Substitutions in a minibinder against YwnA

The target was the putative HTH-type transcriptional regulator YwnA from Bacillota.

Target sequence: MRINTKFPMAIHILAVAALNEDETMPSTSELIAKSVGTNPVVVRRLSSQLKTAGLICASPGVAGLSLAKDAKEISLLDIYKAVREKDEVIFDVHQNPSEKCWVGHNIQDALETPLTEAQKALENSLDSYSLYDVAAEIRRRAGRE

Starting binder sequence: SREEIREAIREIQRITKYLEKAQYRIYKEIGVGNPAARRAMARIEAMLYKLTELEMELEEMLQ

Every structure and outcome described here is a computational prediction, and none was measured in the lab.

Round 1 tried E20→P + Y24→H + M41→A + T52→L, a variant predicted to bind far less strongly than the parent sequence. No reliable binding arrangement emerged. In the parent, first-helix E20 had formed a salt bridge with target R44, and Y24 had rested against target E30 and K34. On the second helix, M41 had touched target P26 and T52 had hydrogen-bonded to target R44. Proline both removes the charge and strains a helix, but its share of the loss could not be separated.

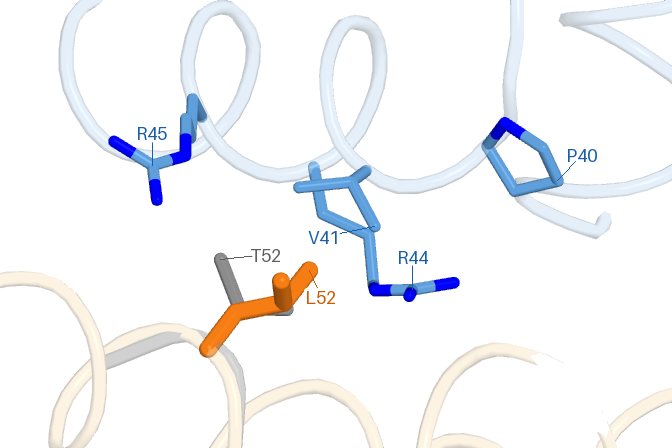
T52→L laid onto the parent's pose near target R44 and R45, with the old side chain gray, the new one orange and target residues blue. Each close-up shows one of several predicted models, with close polar atoms joined by dashes; the text counts only contacts that most of the models share.

In round 2, modelling placed Y27→L + E45→R + L48→F + Y49→S far below the parent sequence. Binder Y27 had lain against target P26 and L31, and L48 against target R44. Binder E45 had hydrogen-bonded to target S29, including its backbone, and Y49 to target S47. Arginine cannot accept hydrogen bonds as a carboxylate does, and serine lacks tyrosine's reach, which may explain why the variant found no settled position.

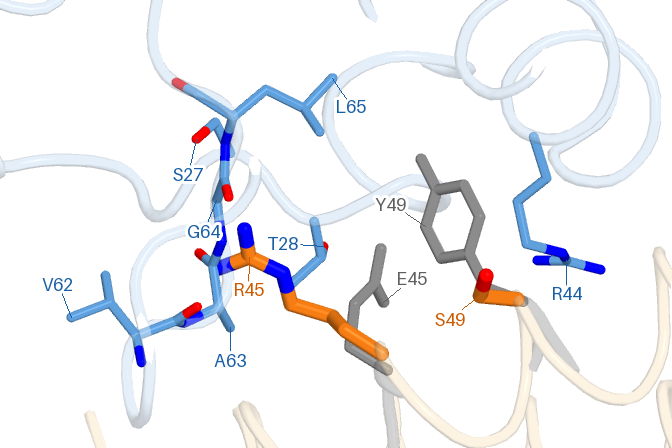
E45→R and Y49→S laid onto the parent's pose near target T28, R44 and A63.

With E20→M + V32→D + A42→L + E55→K in round 3, predicted binding suffered. The binder shifted. Its M20 touched target P40 and V41 but offered no charge to target R44, while K55 put a positive charge where E55 had paired with target R45. In the binder's loop, D32 lost valine's contact with target P26, and binder L42 met that proline instead of target V62 and A63. Losing two salt bridges was a plausible cause.

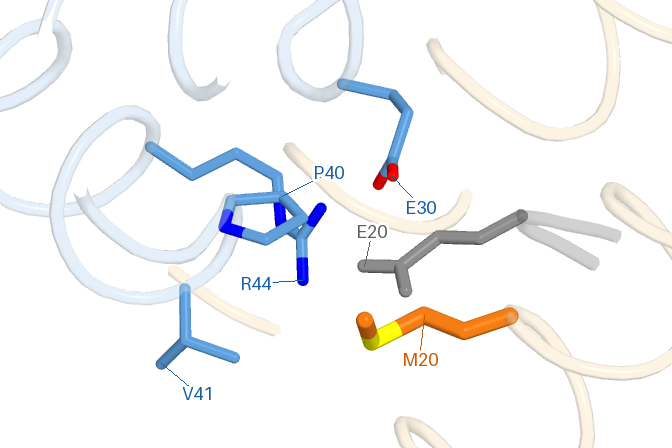
E20→M with target E30, P40, V41 and R44.

Computed affinity after Y27→F + L48→W in round 4 was sharply reduced. The complex could not be placed with confidence. One substitution removed the hydroxyl from the binder ring beside target P26 and L31, and the other put a bulky indole where leucine had lain against target R44. Crowding at the arginine was possible, though neither change was tested alone.

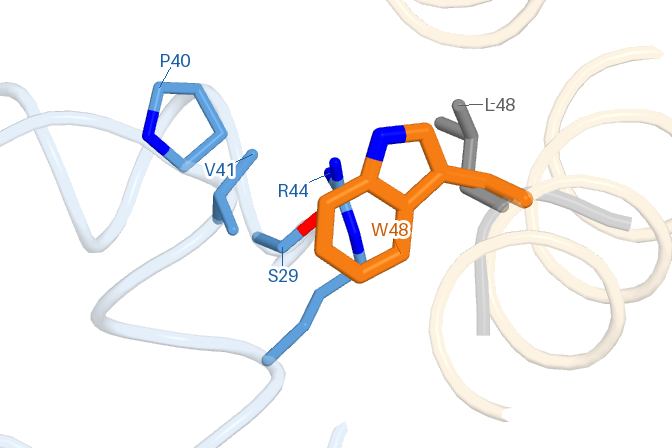
L48→W laid onto the parent's pose near target S29, P40 and R44.

In silico, the affinity of round 5's E20→R + E45→P + Y49→W + E59→Q fell far below that of the parent sequence. No dependable pose was found. The substitutions removed the binder acids paired with target R44 and R45, along with the groups that had hydrogen-bonded to target S29 and S47. Proline may also have distorted the binder's second helix.

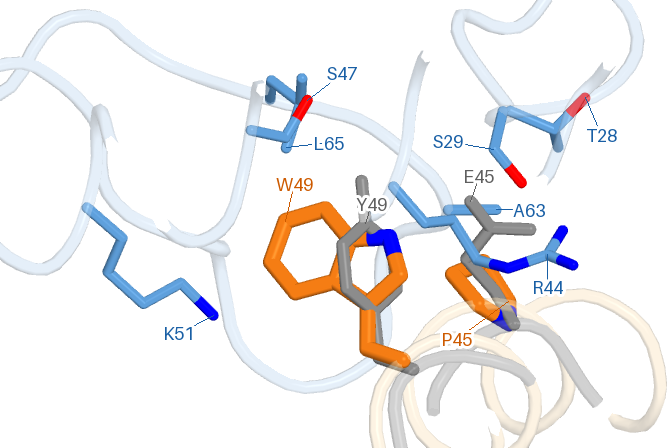
Y49→W and E45→P laid onto the parent's pose near target S29, R44 and S47.

Round 6 tested E20→K alone, and the prediction classed it as strongly affinity-reducing. This one charge reversal left the binder without a stable placement. Lysine might have suited nearby target E30, but it replaced the salt bridge to target R44 with a likely repulsion. The arginine therefore appeared to be the more important neighbour.

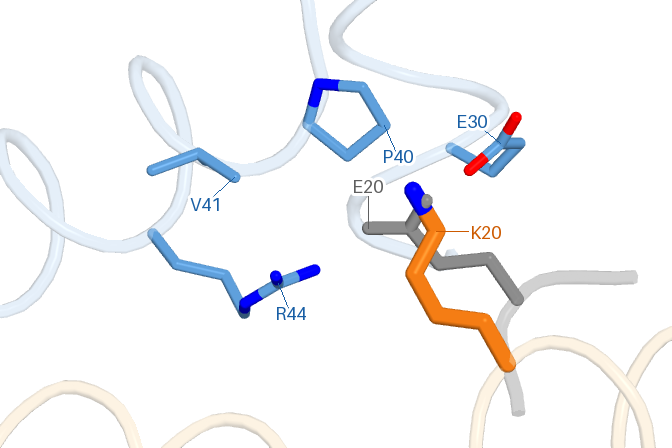
E20→K with target E30, P40, V41 and R44.

The round 7 variant, Y24→W + A42→S + Y49→V + T52→I, was expected to bind much more weakly than the parent sequence. Its position on the target was unresolved. Binder residues grew beside target E30 and V62, while valine and isoleucine lacked the hydroxyls with which Y49 and T52 had bonded to target S47 and R44. Valine also gave up the broad ring that had covered that arginine.

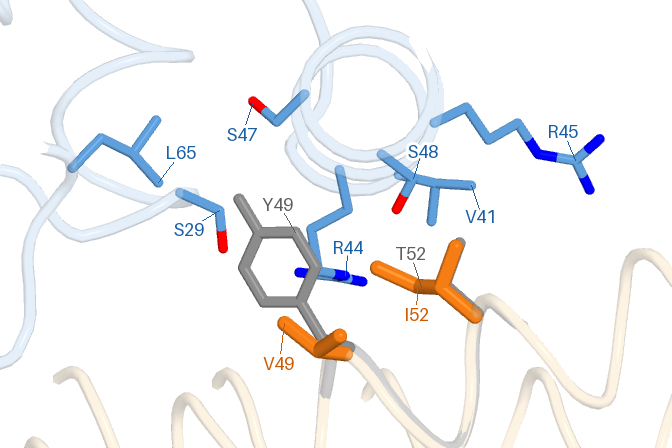
Y49→V and T52→I laid onto the parent's pose near target R44, R45 and S47.

Modelling put round 8's E20→S + M41→L + Y49→W + E55→K well beneath the parent sequence, a large loss. Again there was no trustworthy pose. Beyond altering the binder's contact with target P26 and removing its hydroxyl at target S47, the set took one acid from target R44 and turned another into a base beside target R45. Both charge changes probably suited this arginine-rich helix poorly.

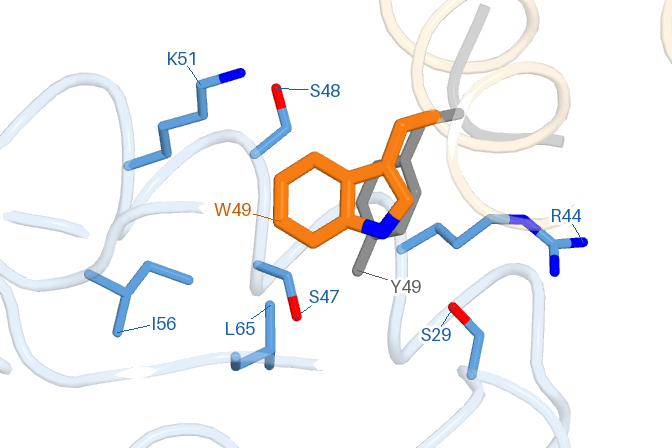
Y49→W with target R44, S47, K51 and L65.

For Q23→A + L48→A in round 9, modelled binding worsened. Binder A23 lost glutamine's contact with target T28, while A48 still touched target R44 with a smaller side chain. Binder E53 gained a hydrogen bond to target S48, but the contacts of binder Y24 with target K34 and binder V32 with target P26 disappeared. Thinner packing probably outweighed the new bond.

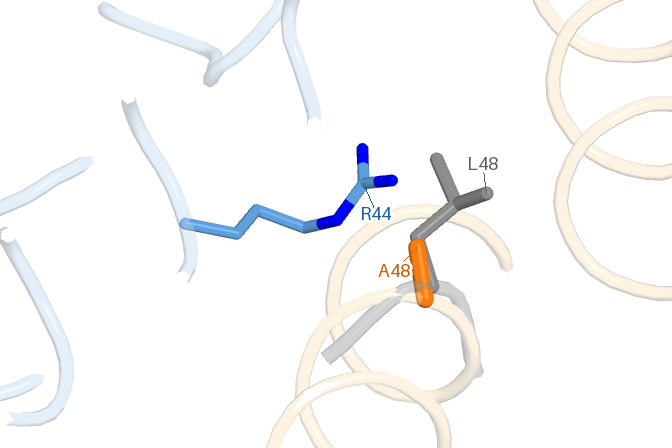
L48→A with target R44.

Predicted affinity after T52→Y, the sole substitution of round 10, dropped steeply. The threonine had fitted against target R44 and hydrogen-bonded to it, whereas the tyrosine variant had no convincing bound position. Tyrosine also carries a hydroxyl, so limited room was the likelier explanation. The earlier losses involving leucine and isoleucine here were consistent with that.

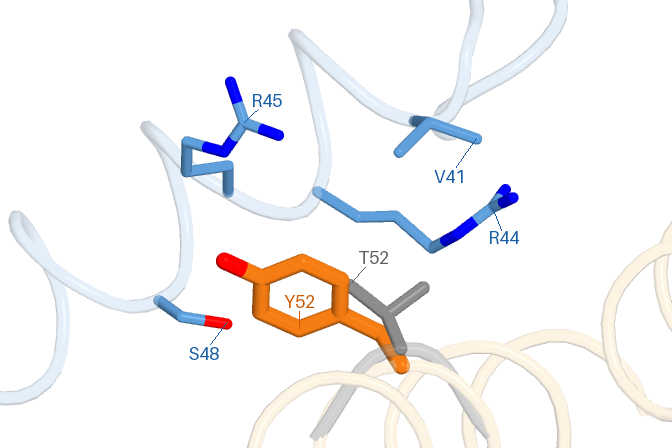
T52→Y with target V41, R44, R45 and S48.

Round 11 combined Y27→I + M41→F + A42→L + E45→H, and computed affinity declined greatly relative to the parent sequence. The binder moved, and its I27 no longer held target P26 or L31. Binder F41 and H45 met target T28, and L42 met target P26 and A63, but the hydrogen bonds to target S29 were gone. A new salt bridge from binder E53 to target K51 apparently could not compensate.

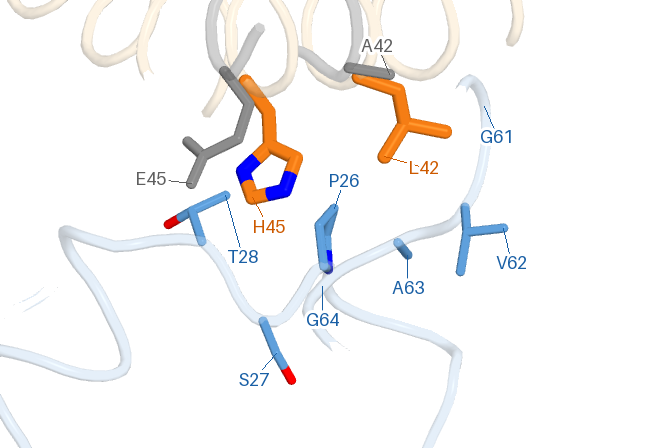
E45→H and A42→L with target P26, T28, V62 and A63.

Round 12's Y18→F + Y24→H + A42→S + E53→D was predicted to be affinity-enhancing, and it became the parent sequence. Binder H24 hydrogen-bonded to target E30, which tyrosine had only rested against. Binder D53 bonded to target S48 and formed a salt bridge with target K51, where the longer glutamate had made no lasting contact. Binder S42 still touched target V62, and position 18 stayed clear of the target. The new polar pairs were the likeliest source of the gain, though neither was isolated.

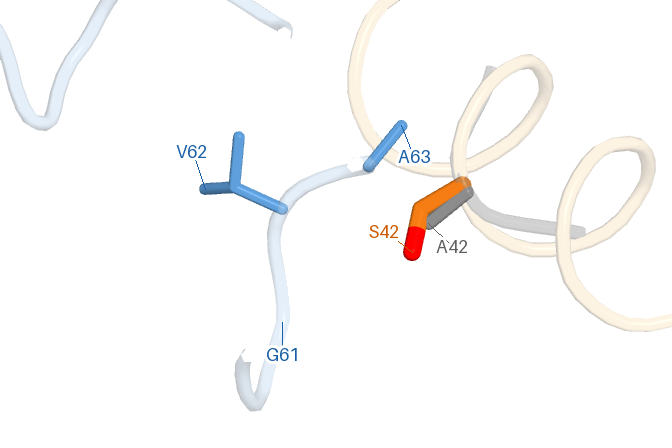
A42→S with target G61, V62 and A63.

In round 13, the Q23→T + H24→S + M41→I + M56→W variant was expected to bind less strongly than this new parent. The shorter T23 and S24 only grazed target E30, giving up the contact with target T28 and the histidine's hydrogen bond. Binder I41 touched target A63 instead of P26, and W56 lay against target R45 as methionine had. Lost reach from the first helix may have been responsible.

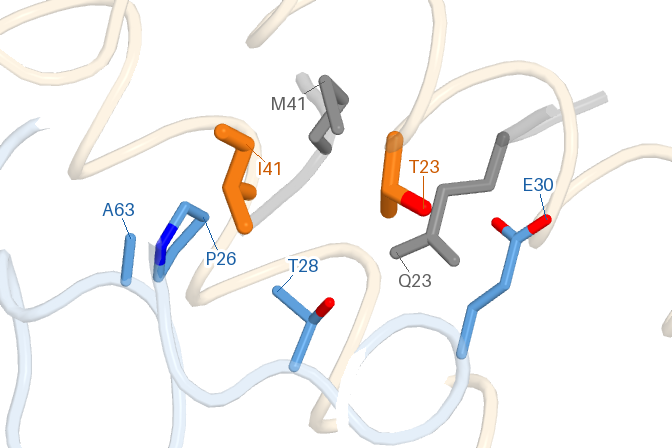
M41→I and Q23→T with target P26, T28, E30 and A63.

The calculation for round 14 ranked E20→N + Y49→M + E55→D + E59→D far below the parent sequence. Both aspartates kept their salt bridges to target R45. Binder N20, however, offered target R44 only a neutral hydrogen bond, and M49 left target R44 and S47 for target K51 and L65. The weakened hold around target R44 was the most evident explanation.

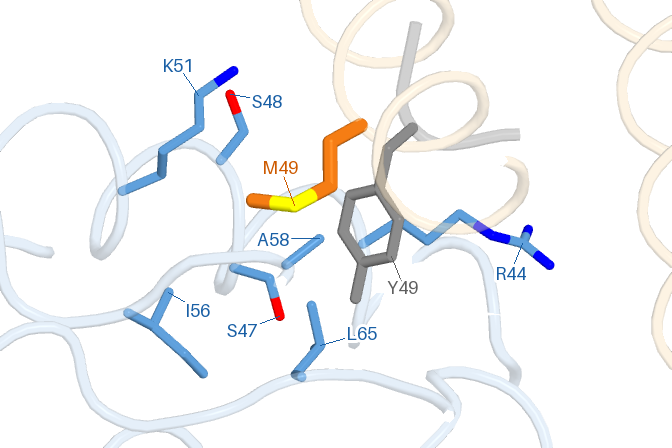
Y49→M with target R44, S47, K51 and L65.

With M41→I alone in round 15, predicted binding improved, and the substitution was carried forward. Methionine had rested on target P26, whereas isoleucine merely brushed target P26, T28 and A63, so the contacts did not explain the gain. The result did suggest that round 13's loss had come from its other substitutions.

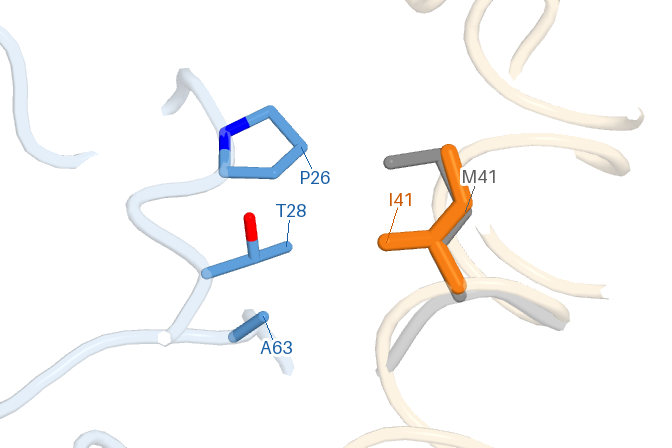
M41→I with target P26, T28 and A63.

Modelled affinity after round 16's E20→M + E45→N + L48→F + D53→S was greatly reduced. No well-defined complex resulted. The set removed the binder acids facing target R44, S29 and S48, and enlarged the leucine beside target R44. Asparagine and serine can form hydrogen bonds, but they are shorter than the residues they replaced and uncharged, and may have been poor stand-ins.

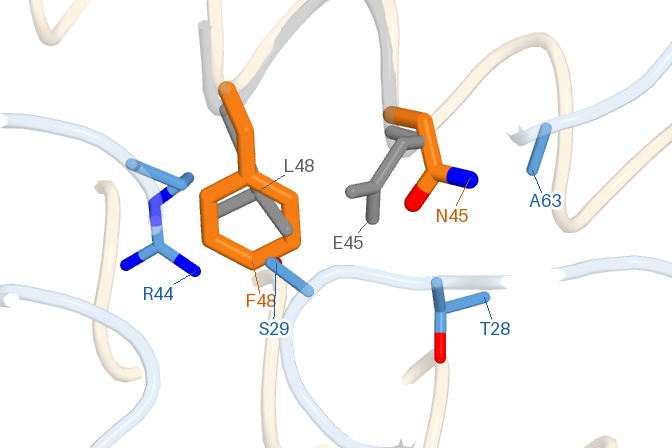
E45→N and L48→F laid onto the parent's pose near target T28, S29 and R44.

In silico, E20→D + S42→A in round 17 improved on the affinity of the parent sequence, and both were kept. Binder D20 preserved the salt bridge to target R44 with a shorter side chain, and the restored A42 touched target V62. Binder E45 packed closer around target S29 and D53 regained its salt bridge to target K51, although binder T52 lost its hydrogen bond to target R44. A small reseating may have helped, but the credit belonged to the pair.

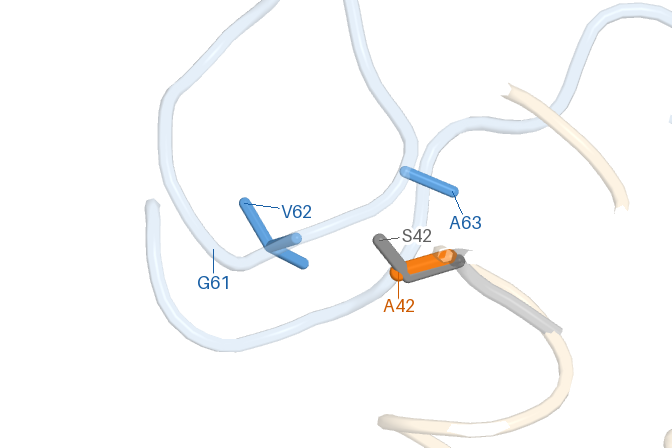
S42→A with target G61, V62 and A63.

Round 18's R38→Q + E45→I + L48→F + E55→P came out as strongly affinity-reducing in the prediction. The binder had no clear placement. Its R38 had touched target P26, its L48 target R44, and its E55 had paired with target R45. Isoleucine could not reproduce the hydrogen bonds from E45 to target S29, and proline probably disturbed the helix as well as removing a charge.

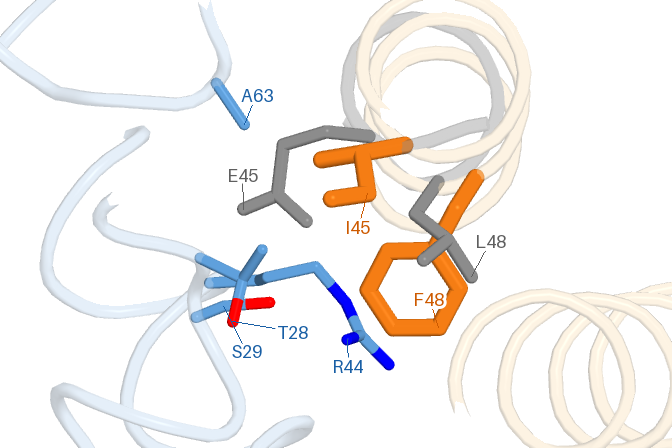
E45→I and L48→F laid onto the parent's pose near target T28, S29 and R44.

The A42→T + D53→M variant of round 19 was predicted to bind far less strongly than the parent sequence. Binder T42 kept the contact with target V62 and added a hydrogen bond to the backbone of target A63. Binder M53, though, scarcely reached target S48 and lost both the hydrogen bond there and the salt bridge to target K51. That loss was a plausible cause, although threonine's extra bulk could also have counted.

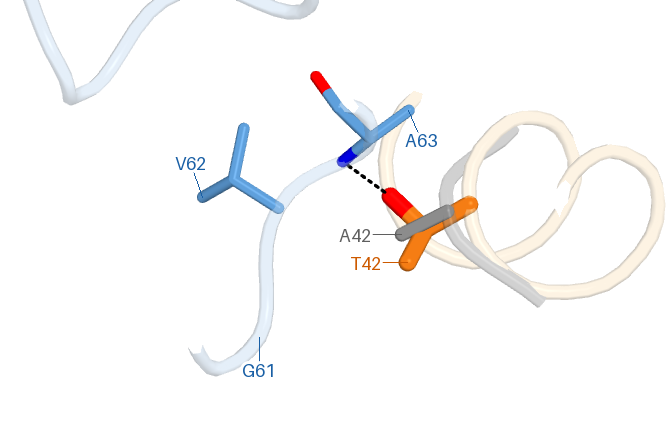
A42→T with target G61, V62 and A63.

The best design was the round 17 sequence, carrying Y18→F + E20→D + Y24→H + M41→I + E53→D. Its interface was confidently modelled, and its predicted binding was far better than that of the starting binder.

Final binder sequence: SREEIREAIREIQRITKFLDKAQHRIYKEIGVGNPAARRAIARIEAMLYKLTDLEMELEEMLQ

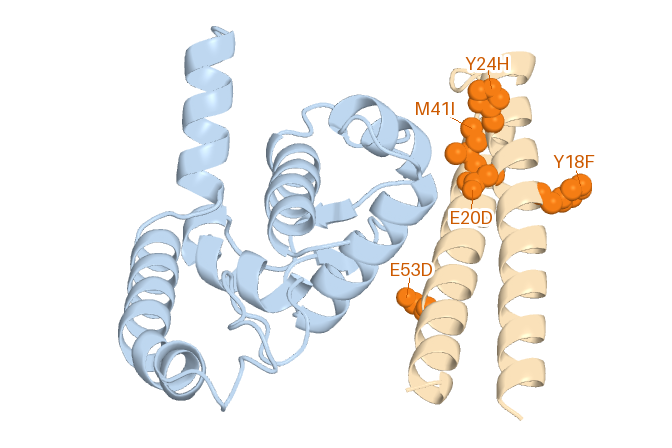
The final complex, with the target pale blue, the binder pale orange and the side chains that differ from the start as orange spheres.

Overall, the predictions favored acids facing the target's basic helix: binder D20 for target R44, E55 and E59 for target R45, and D53 for target K51 and S48. They also favored well-placed hydrogen-bonding groups, with binder H24 at target E30, E45 at target S29 and Y49 at target S47. Every variant that replaced E45 or Y49 fared much worse, though always alongside other changes. Packing came from binder Q23, Y27, V32 and R38 around target M25, P26, T28 and L31, from a small residue at 42 beside target V62, and from L48, T52 and M56 along the two arginines. Isoleucine was preferred to methionine at binder position 41. The clearest things to avoid, each tested alone, were a positive charge at binder position 20 and a large ring at 52. Helix prolines, aromatics at 48 and the loss of other interface acids were disfavored only in combination, so those warnings were less certain.